# A nanobody against a fungal acylphosphatase

A histidine projects from a helix of this Dothideomycetes acylphosphatase, with acidic residues to one side and another histidine and a lysine to the other. A nanobody is modelled across this helix and the neighboring strands. All structures and outcomes here are computed, and none has been checked by experiment.

Target: MTSKRISYTVKGEVQGVSFRYYTCKEARKVGVTGFVTNASDGTVQGEAQGDENAIEDFLHYLHKGPSAASVTGVEQSDMATKADENGFSQK

Starting nanobody: QVQLQESGGGLVQAGGSLRLSCVASGRISDRNFMVWFRQAPGKERKFVAAILRGKTSYAESVKGRFTISRDNAKNTVHLQMNSLKPEDTAVYYCHSYSALYSKSYWGKGTQVTVSS

Backbone model:
């Protein structure tokens, strides 16, 4: 199976709505490793690594977000995979 | 490469229904995200619904009223909009996105106007 790593940015009304908490839950459910953080520009950002289906399912979730969020866009870029990464964390 | 064309918008009374369609000029597959966004006058574009490999998701404001579906044989994605409210008035955009190839395409939008 081919592992893929992405950086991502979620735009919208996405901070202060438990976005990071629920993103970690979804990441563990779909099987991606990485992290999520609130950026100073008001976006939610991070990196995610997993197989192609897991990354697709993760990005699908990011478009919706938690019920209190209002997502206006999701962007991604490919990046190099990391060896020996475990878990998904809030930063 | 891929061009998206929305149709099915129009003027409808509150409580009514509309069915939007988005036809792609190139082939789309279950691996492409198909997403509807909408933009009300003077507001940012917002997520409405998405479908990927049969999995659907909806913004909370439309859940239970809107249904996204996909017809790969016709290269088309639909948004069935029921129980429409004036707050649903917006330009609705179809968006196609491939996470694997990092490619995205936007349609030109179709206007939906819900009168009270």
């Amino acid at each position: 199976m081919t592992s893929k790593r992405i950086s991502y940015t979620v735009k919208g009304e996405v901070q202060g709505v438990s976005f990071r908490y629920y993103t970690c839950k979804e990441a563990r459910k779909v099987g991606v490793t990485g992290f999520v953080t609130n950026a100073s520009d008001g976006t939610v950002q991070g990196e995610a690594q997993g197989d192609e289906n897991a990354i697709e399912d993760f990005l699908h979730y990011l478009h919706k977000g938690p019920s209190a969020a209002s997502v206006t866009g999701v962007e991604q870029s490919d990046m190099a995979t990391k060896a020996d990464e475990n878990g998904f964390s809030q930063k | 490469q891929v061009q998206l064309q929305e149709s099915g918008g129009g003027l409808v009374q509150a409580g009514g229904s509309l069915r939007l369609s988005c036809v792609a000029s190139g082939r789309i597959s279950d691996r492409n995200f198909m997403v509807w966004f909408r933009q009300a006058p003077g507001k940012e574009r917002k997520f409405v619904a998405a479908i990927l490999r049969g999995k659907t998701s909806y913004a909370e404001s439309v859940k239970g009223r809107f249904t996204i579906s996909r017809d790969n044989a016709k290269n088309t994605v639909h948004l069935q909009m029921n129980s429409l409210k004036p707050e649903d008035t917006a330009v609705y955009y179809c968006h196609s996105y491939s996470a694997l190839y990092s490619k995205s395409y936007w349609g030109k939008g179709t206007q939906v106007t819900v009168s009270s």

Numbering runs sequentially along each chain, without an antibody scheme, so the central histidine is target H60. Each round makes replacements in the parent sequence, the best nanobody so far, and is judged against it.

## CDR2 beside the central histidine

The predicted effect of S57D+Y97G on binding is detrimental. In the parent, binder S57 hydrogen-bonds to target H60 and rests against K64, while Y97 in CDR3 hydrogen-bonds to target Q76. The variant has no reliable pose, so neither replacement can be singled out.

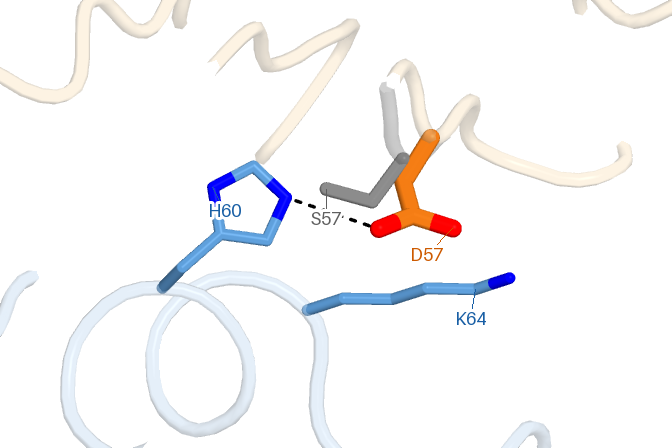
S57D near target H60 and K64, with the old side chain gray, the new one orange and target residues blue. In every panel, a dashed line is a polar contact in that particular model; the text counts only contacts that most of the models share.

The S57G+L100A variant's modelled grip is looser than before. It removes the serine side chain and shortens the CDR3 leucine lying against target E52. Both trims plausibly cost contact, but the pose is too uncertain to tell.

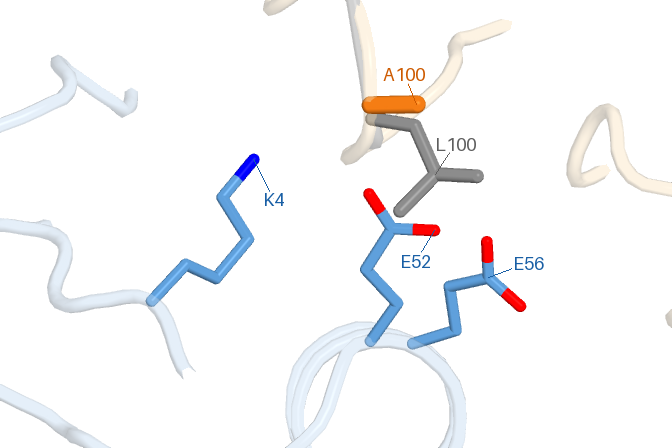
L100A with target K4, E52 and E56.

With S57G alone, the predicted association seems to deteriorate. Glycine scarcely reaches target H60 or K64, and binder S102 loses its hydrogen bond to target Q76. A side chain at 57 appears useful, although glycine's flexibility may also matter.

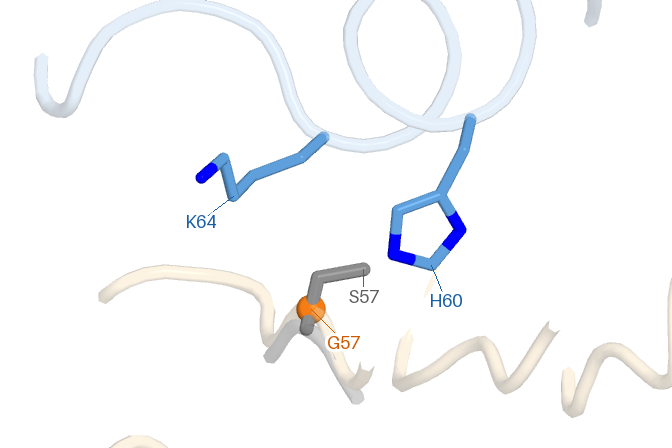
S57G with target H60 and K64.

For S57T+A99P, the takeaway is that predicted binding deteriorates. No dependable pose emerges. Threonine keeps a hydroxyl, but proline has no amide hydrogen and restricts the loop, which could disturb the backbone hydrogen bond from binder A99 to target Q76.

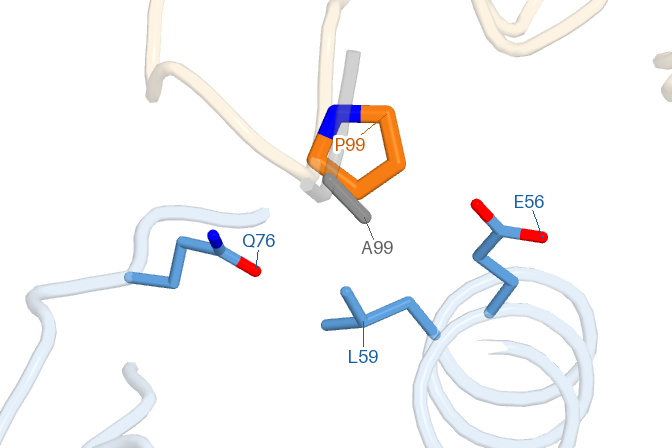
A99P with target E56, L59 and Q76.

In the S57L+S102N variant, the computed bond with the target is much stronger than in the parent. Leucine gives up serine's hydrogen bond and packs against target H60 and K64, whose ring and long aliphatic stem can suit a nonpolar neighbor. Binder N102 only grazes target Q76, while binder V35 gains contact with target H63. Leucine is the likelier contributor, though it is not tested alone. Both replacements enter the parent sequence.

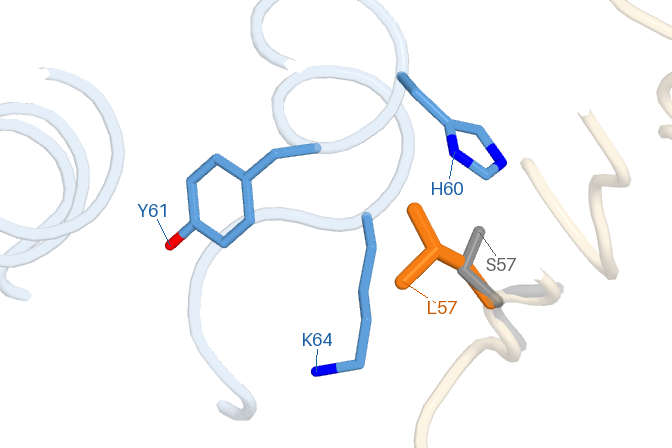
S57L with target H60, Y61 and K64.

## The helix face under CDR1 and CDR2

The predicted effect of F33L is about neutral, and the parent stays. Phenylalanine in CDR1 spans target E56, L59, H60 and H63, whereas leucine keeps L59 and H60. Binder A99 loses its backbone hydrogen bond, but new packing, including binder F37 against target H63, may compensate.

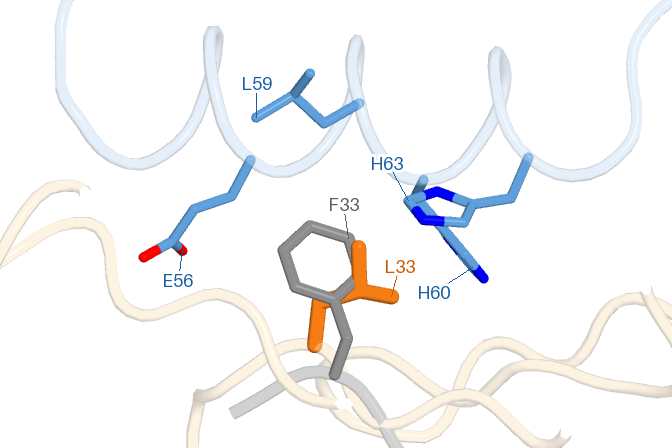
F33L with target E56, L59, H60 and H63.

The F33Y+L57F variant's predicted grip is far looser. Both replacements enlarge side chains that already touch target H60. Crowding is a reasonable guess, but the model cannot place this variant with confidence.

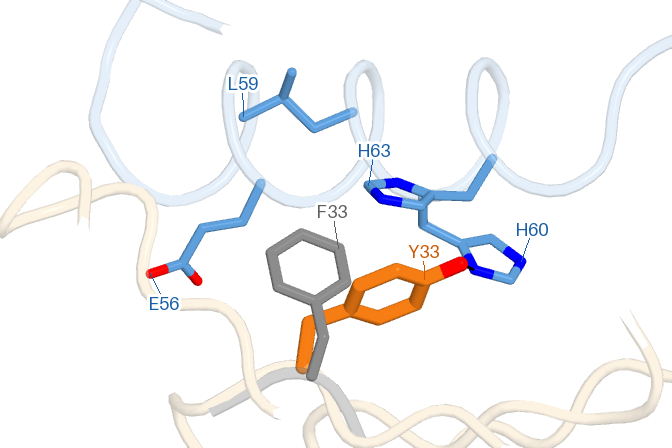
F33Y with target E56, L59, H60 and H63.

With L57A+Y97F, the modelled association seems to deteriorate sharply. Alanine still touches target H60 but no longer reaches K64. Phenylalanine, lacking the hydroxyl, loses target Q76 and lies against H63. Either change could contribute.

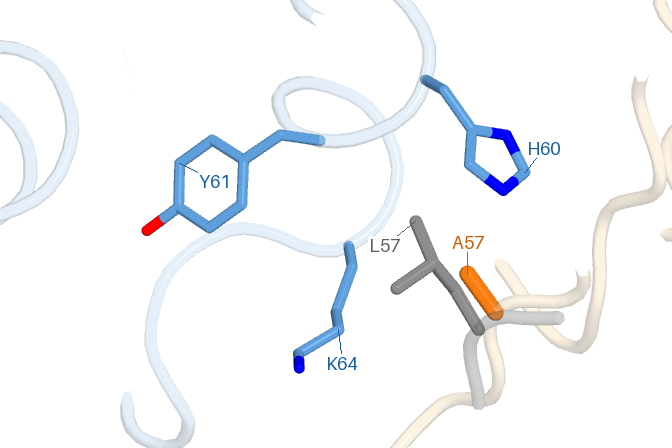
L57A with target H60, Y61 and K64.

For L57E+L100Y, predicted binding falls steeply. A charge replaces the leucine against target H60 and K64, and a bulky ring replaces the one against target E52 and E56. Glutamate might in principle pair with the lysine, but no trustworthy pose shows this.

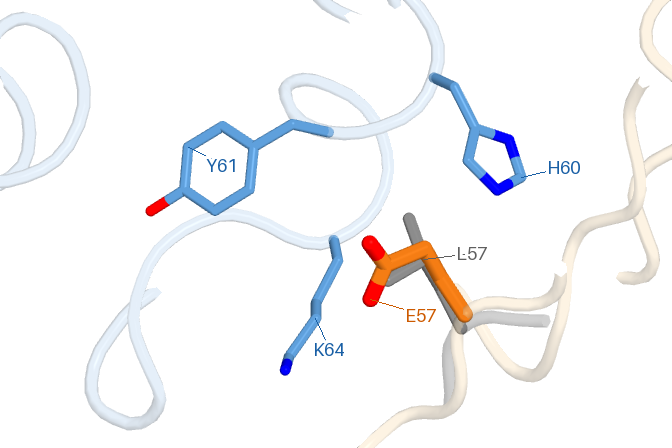
L57E with target H60, Y61 and K64.

In the F33I variant, the computed bond is much stronger than in the parent. Isoleucine keeps target L59, H60 and H63 and releases E56, which binder A99 now packs against. Binder R31 also gains a salt bridge to target E52. Since leucine is neutral here, the benefit probably lies in the β-branched shape more than in smaller size. F33I is carried forward.

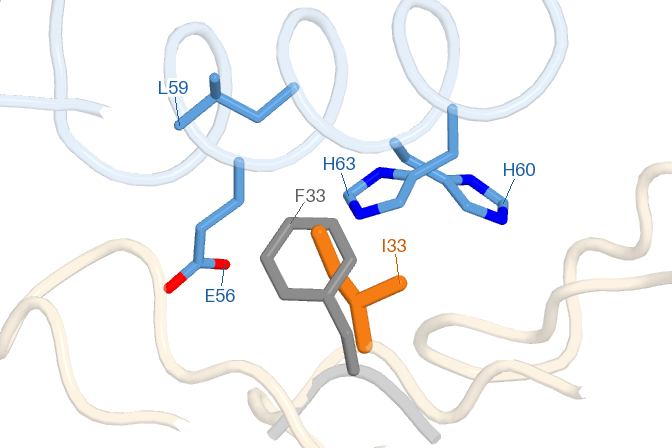
F33I with target E56, L59, H60 and H63.

The predicted effect of A50L is strongly detrimental. This CDR2 alanine only brushes target H60, and leucine yields no reliable pose. What looks like spare room may be too tight for a larger side chain.

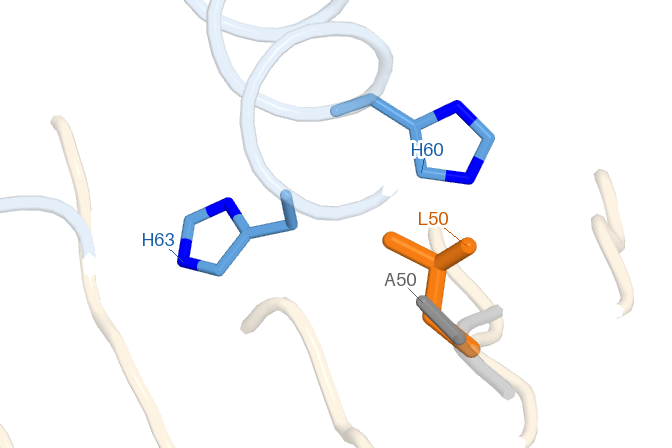
A50L with target H60 and H63.

The L57N+L100Y variant's modelled grip is looser than before. Asparagine keeps the packing against target H60 and K64 and adds a hydrogen bond to H60. Tyrosine retains target E52 but loses E56 and the backbone hydrogen bond to K4, which binder A99 picks up while losing E56 itself. The added bond at 57 is not enough to carry the pair.

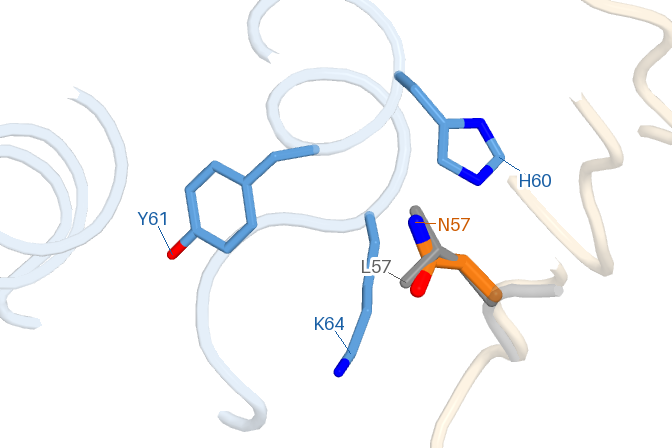
L57N with target H60, Y61 and K64.

## The acidic end of the helix

With R31K+T56L, the predicted association seems to deteriorate. Lysine keeps target N53 and E56 but loses arginine's salt bridge to E52, perhaps because it lacks the broad guanidinium group. Binder L100 also slips off target E56. Binder position 56 stays at the margin of target H60 with either side chain.

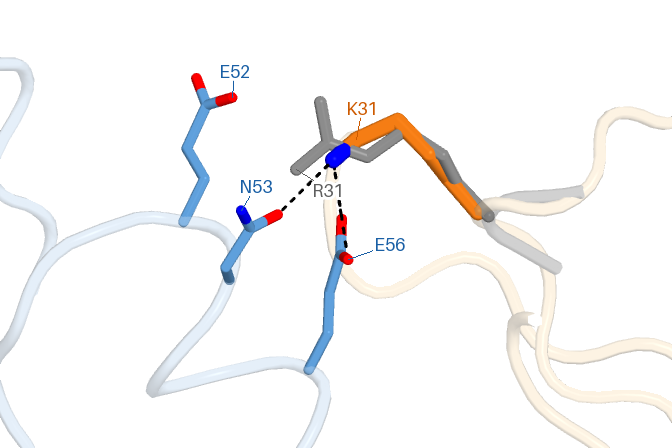
R31K with target E52, N53 and E56.

For R53Y+L100R, the takeaway is weaker predicted binding. Binder R53 forms salt bridges with target E56 and D57, whereas tyrosine offers only a hydrogen bond to E56. The new arginine at 100 lies against target E52 without forming a salt bridge, and binder R31 loses its own to that residue. Positive charge seems to need the right placement.

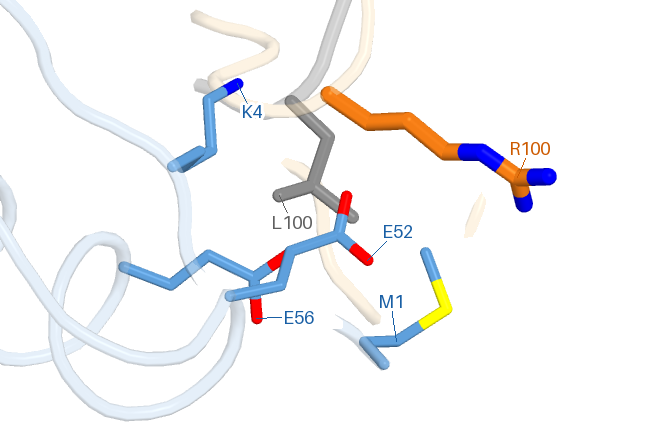
L100R with target M1, K4, E52 and E56.

In the R31Y variant, the computed bond is weaker than in the parent. Arginine engages target E52, N53 and E56, while tyrosine makes no lasting contact. Binder Y97 and A99 also lose their hydrogen bonds to target Q76. Despite new contacts elsewhere, this suggests that the arginine helps seat the whole nanobody.

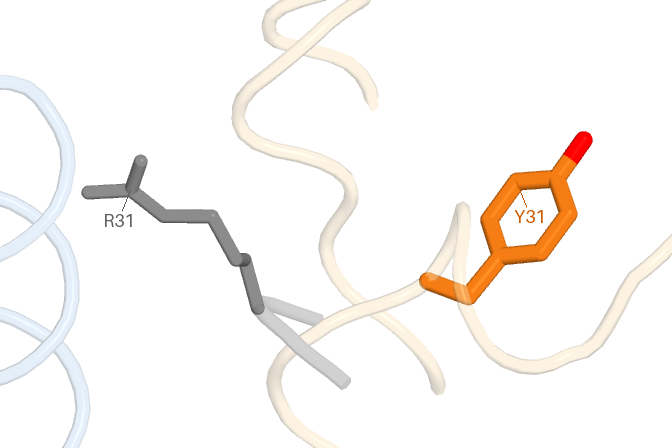
R31Y with the old binder laid onto the new pose and no target residue close enough to draw.

## CDR3 between helix and strand

The predicted effect of A99G+N102H is detrimental. Glycine keeps the backbone hydrogen bond to target Q76 but loses the packing against E56. Binder N102 by now packs against target Q76 and hydrogen-bonds to its backbone, and histidine does the same. The missing methyl group or a floppier loop is therefore the more likely cause.

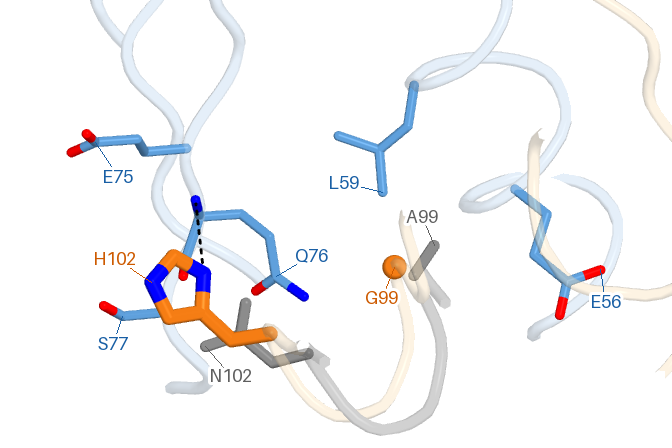
A99G+N102H with target E56, L59, E75, Q76 and S77.

The I51Y+Y97I variant's modelled grip is tighter than before. Binder position 51 hardly meets target H60 with either side chain. Isoleucine at 97 gives up target Q76 but stays against H63, which binder F37 now touches and binder I33 leaves. Repacking around that histidine may help, though the contacts do not clearly explain the gain. Both replacements join the parent sequence.

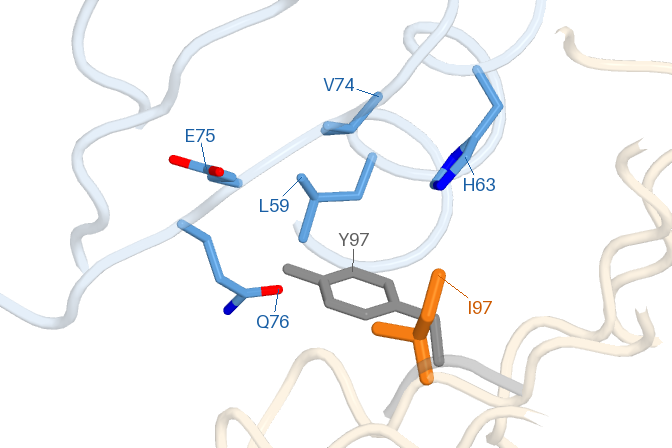
Y97I with target L59, H63, V74, E75 and Q76.

With Y58F+L100N, the predicted association seems to deteriorate. Binder position 58 remains on the fringe of target K64. Asparagine trades packing against target E56 for a hydrogen bond, and the backbone bond to target K4 passes to binder A99. Both A99 and N102 lose their hydrogen bonds to target Q76, suggesting that CDR3 shifts.

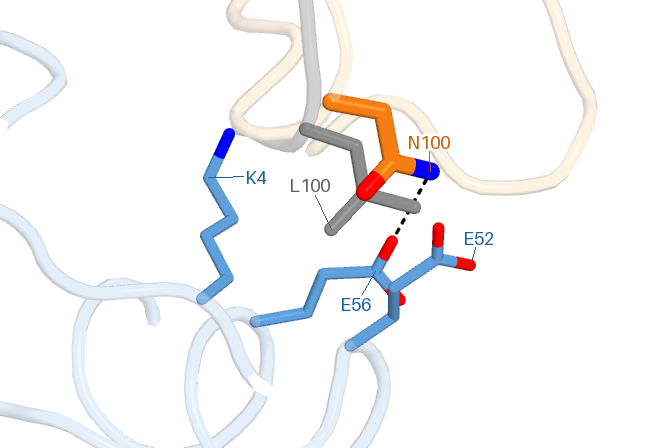
L100N with target K4, E52 and E56.

## The interface as a whole

The best design carries F33I+I51Y+S57L+Y97I+S102N. It is predicted to bind far better than the starting nanobody, with a confidently modelled interface.

Final nanobody: QVQLQESGGGLVQAGGSLRLSCVASGRISDRNIMVWFRQAPGKERKFVAAYLRGKTLYAESVKGRFTISRDNAKNTVHLQMNSLKPEDTAVYYCHSISALYNKSYWGKGTQVTVSS

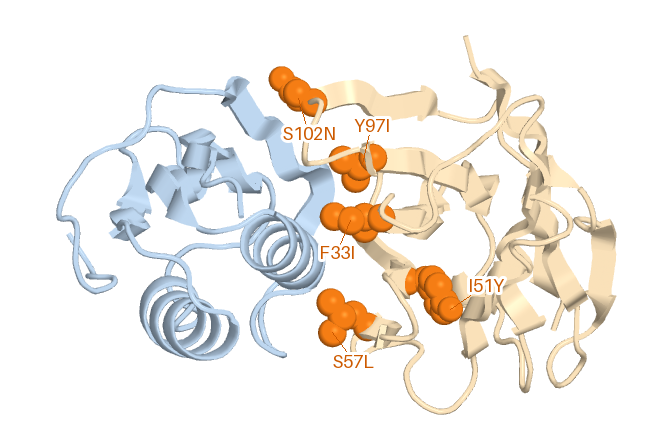
The final complex, with the target pale blue, the binder pale orange and side chains that differ from the start as orange spheres.

The predictions favor moderately sized nonpolar side chains over the middle of the helix: binder I33 against target L59 and H60, L57 against H60 and K64, and I97 against H63. Of these, only isoleucine at 33 is supported by an isolated replacement. Binder V35, F37, F47 and L52 extend this surface, with F47 also making a backbone hydrogen bond to target V71.

At the acidic end, the models favor arginine at binder 31, facing target N53 and E56, and retain R53 and K55 against the E56 and D57 patch. In CDR3 they favor keeping A99 and L100 against the target's glutamates, with hydrogen bonds from binder A99 and N102 to target Q76 and from the L100 backbone to target K4.

The clearest things to avoid are leucine at binder 50, glycine at 57 and tyrosine at 31. Acidic or aromatic residues at 57, proline or glycine at 99, and departures from leucine at 100 also fare poorly in the predictions, though only ever alongside another replacement.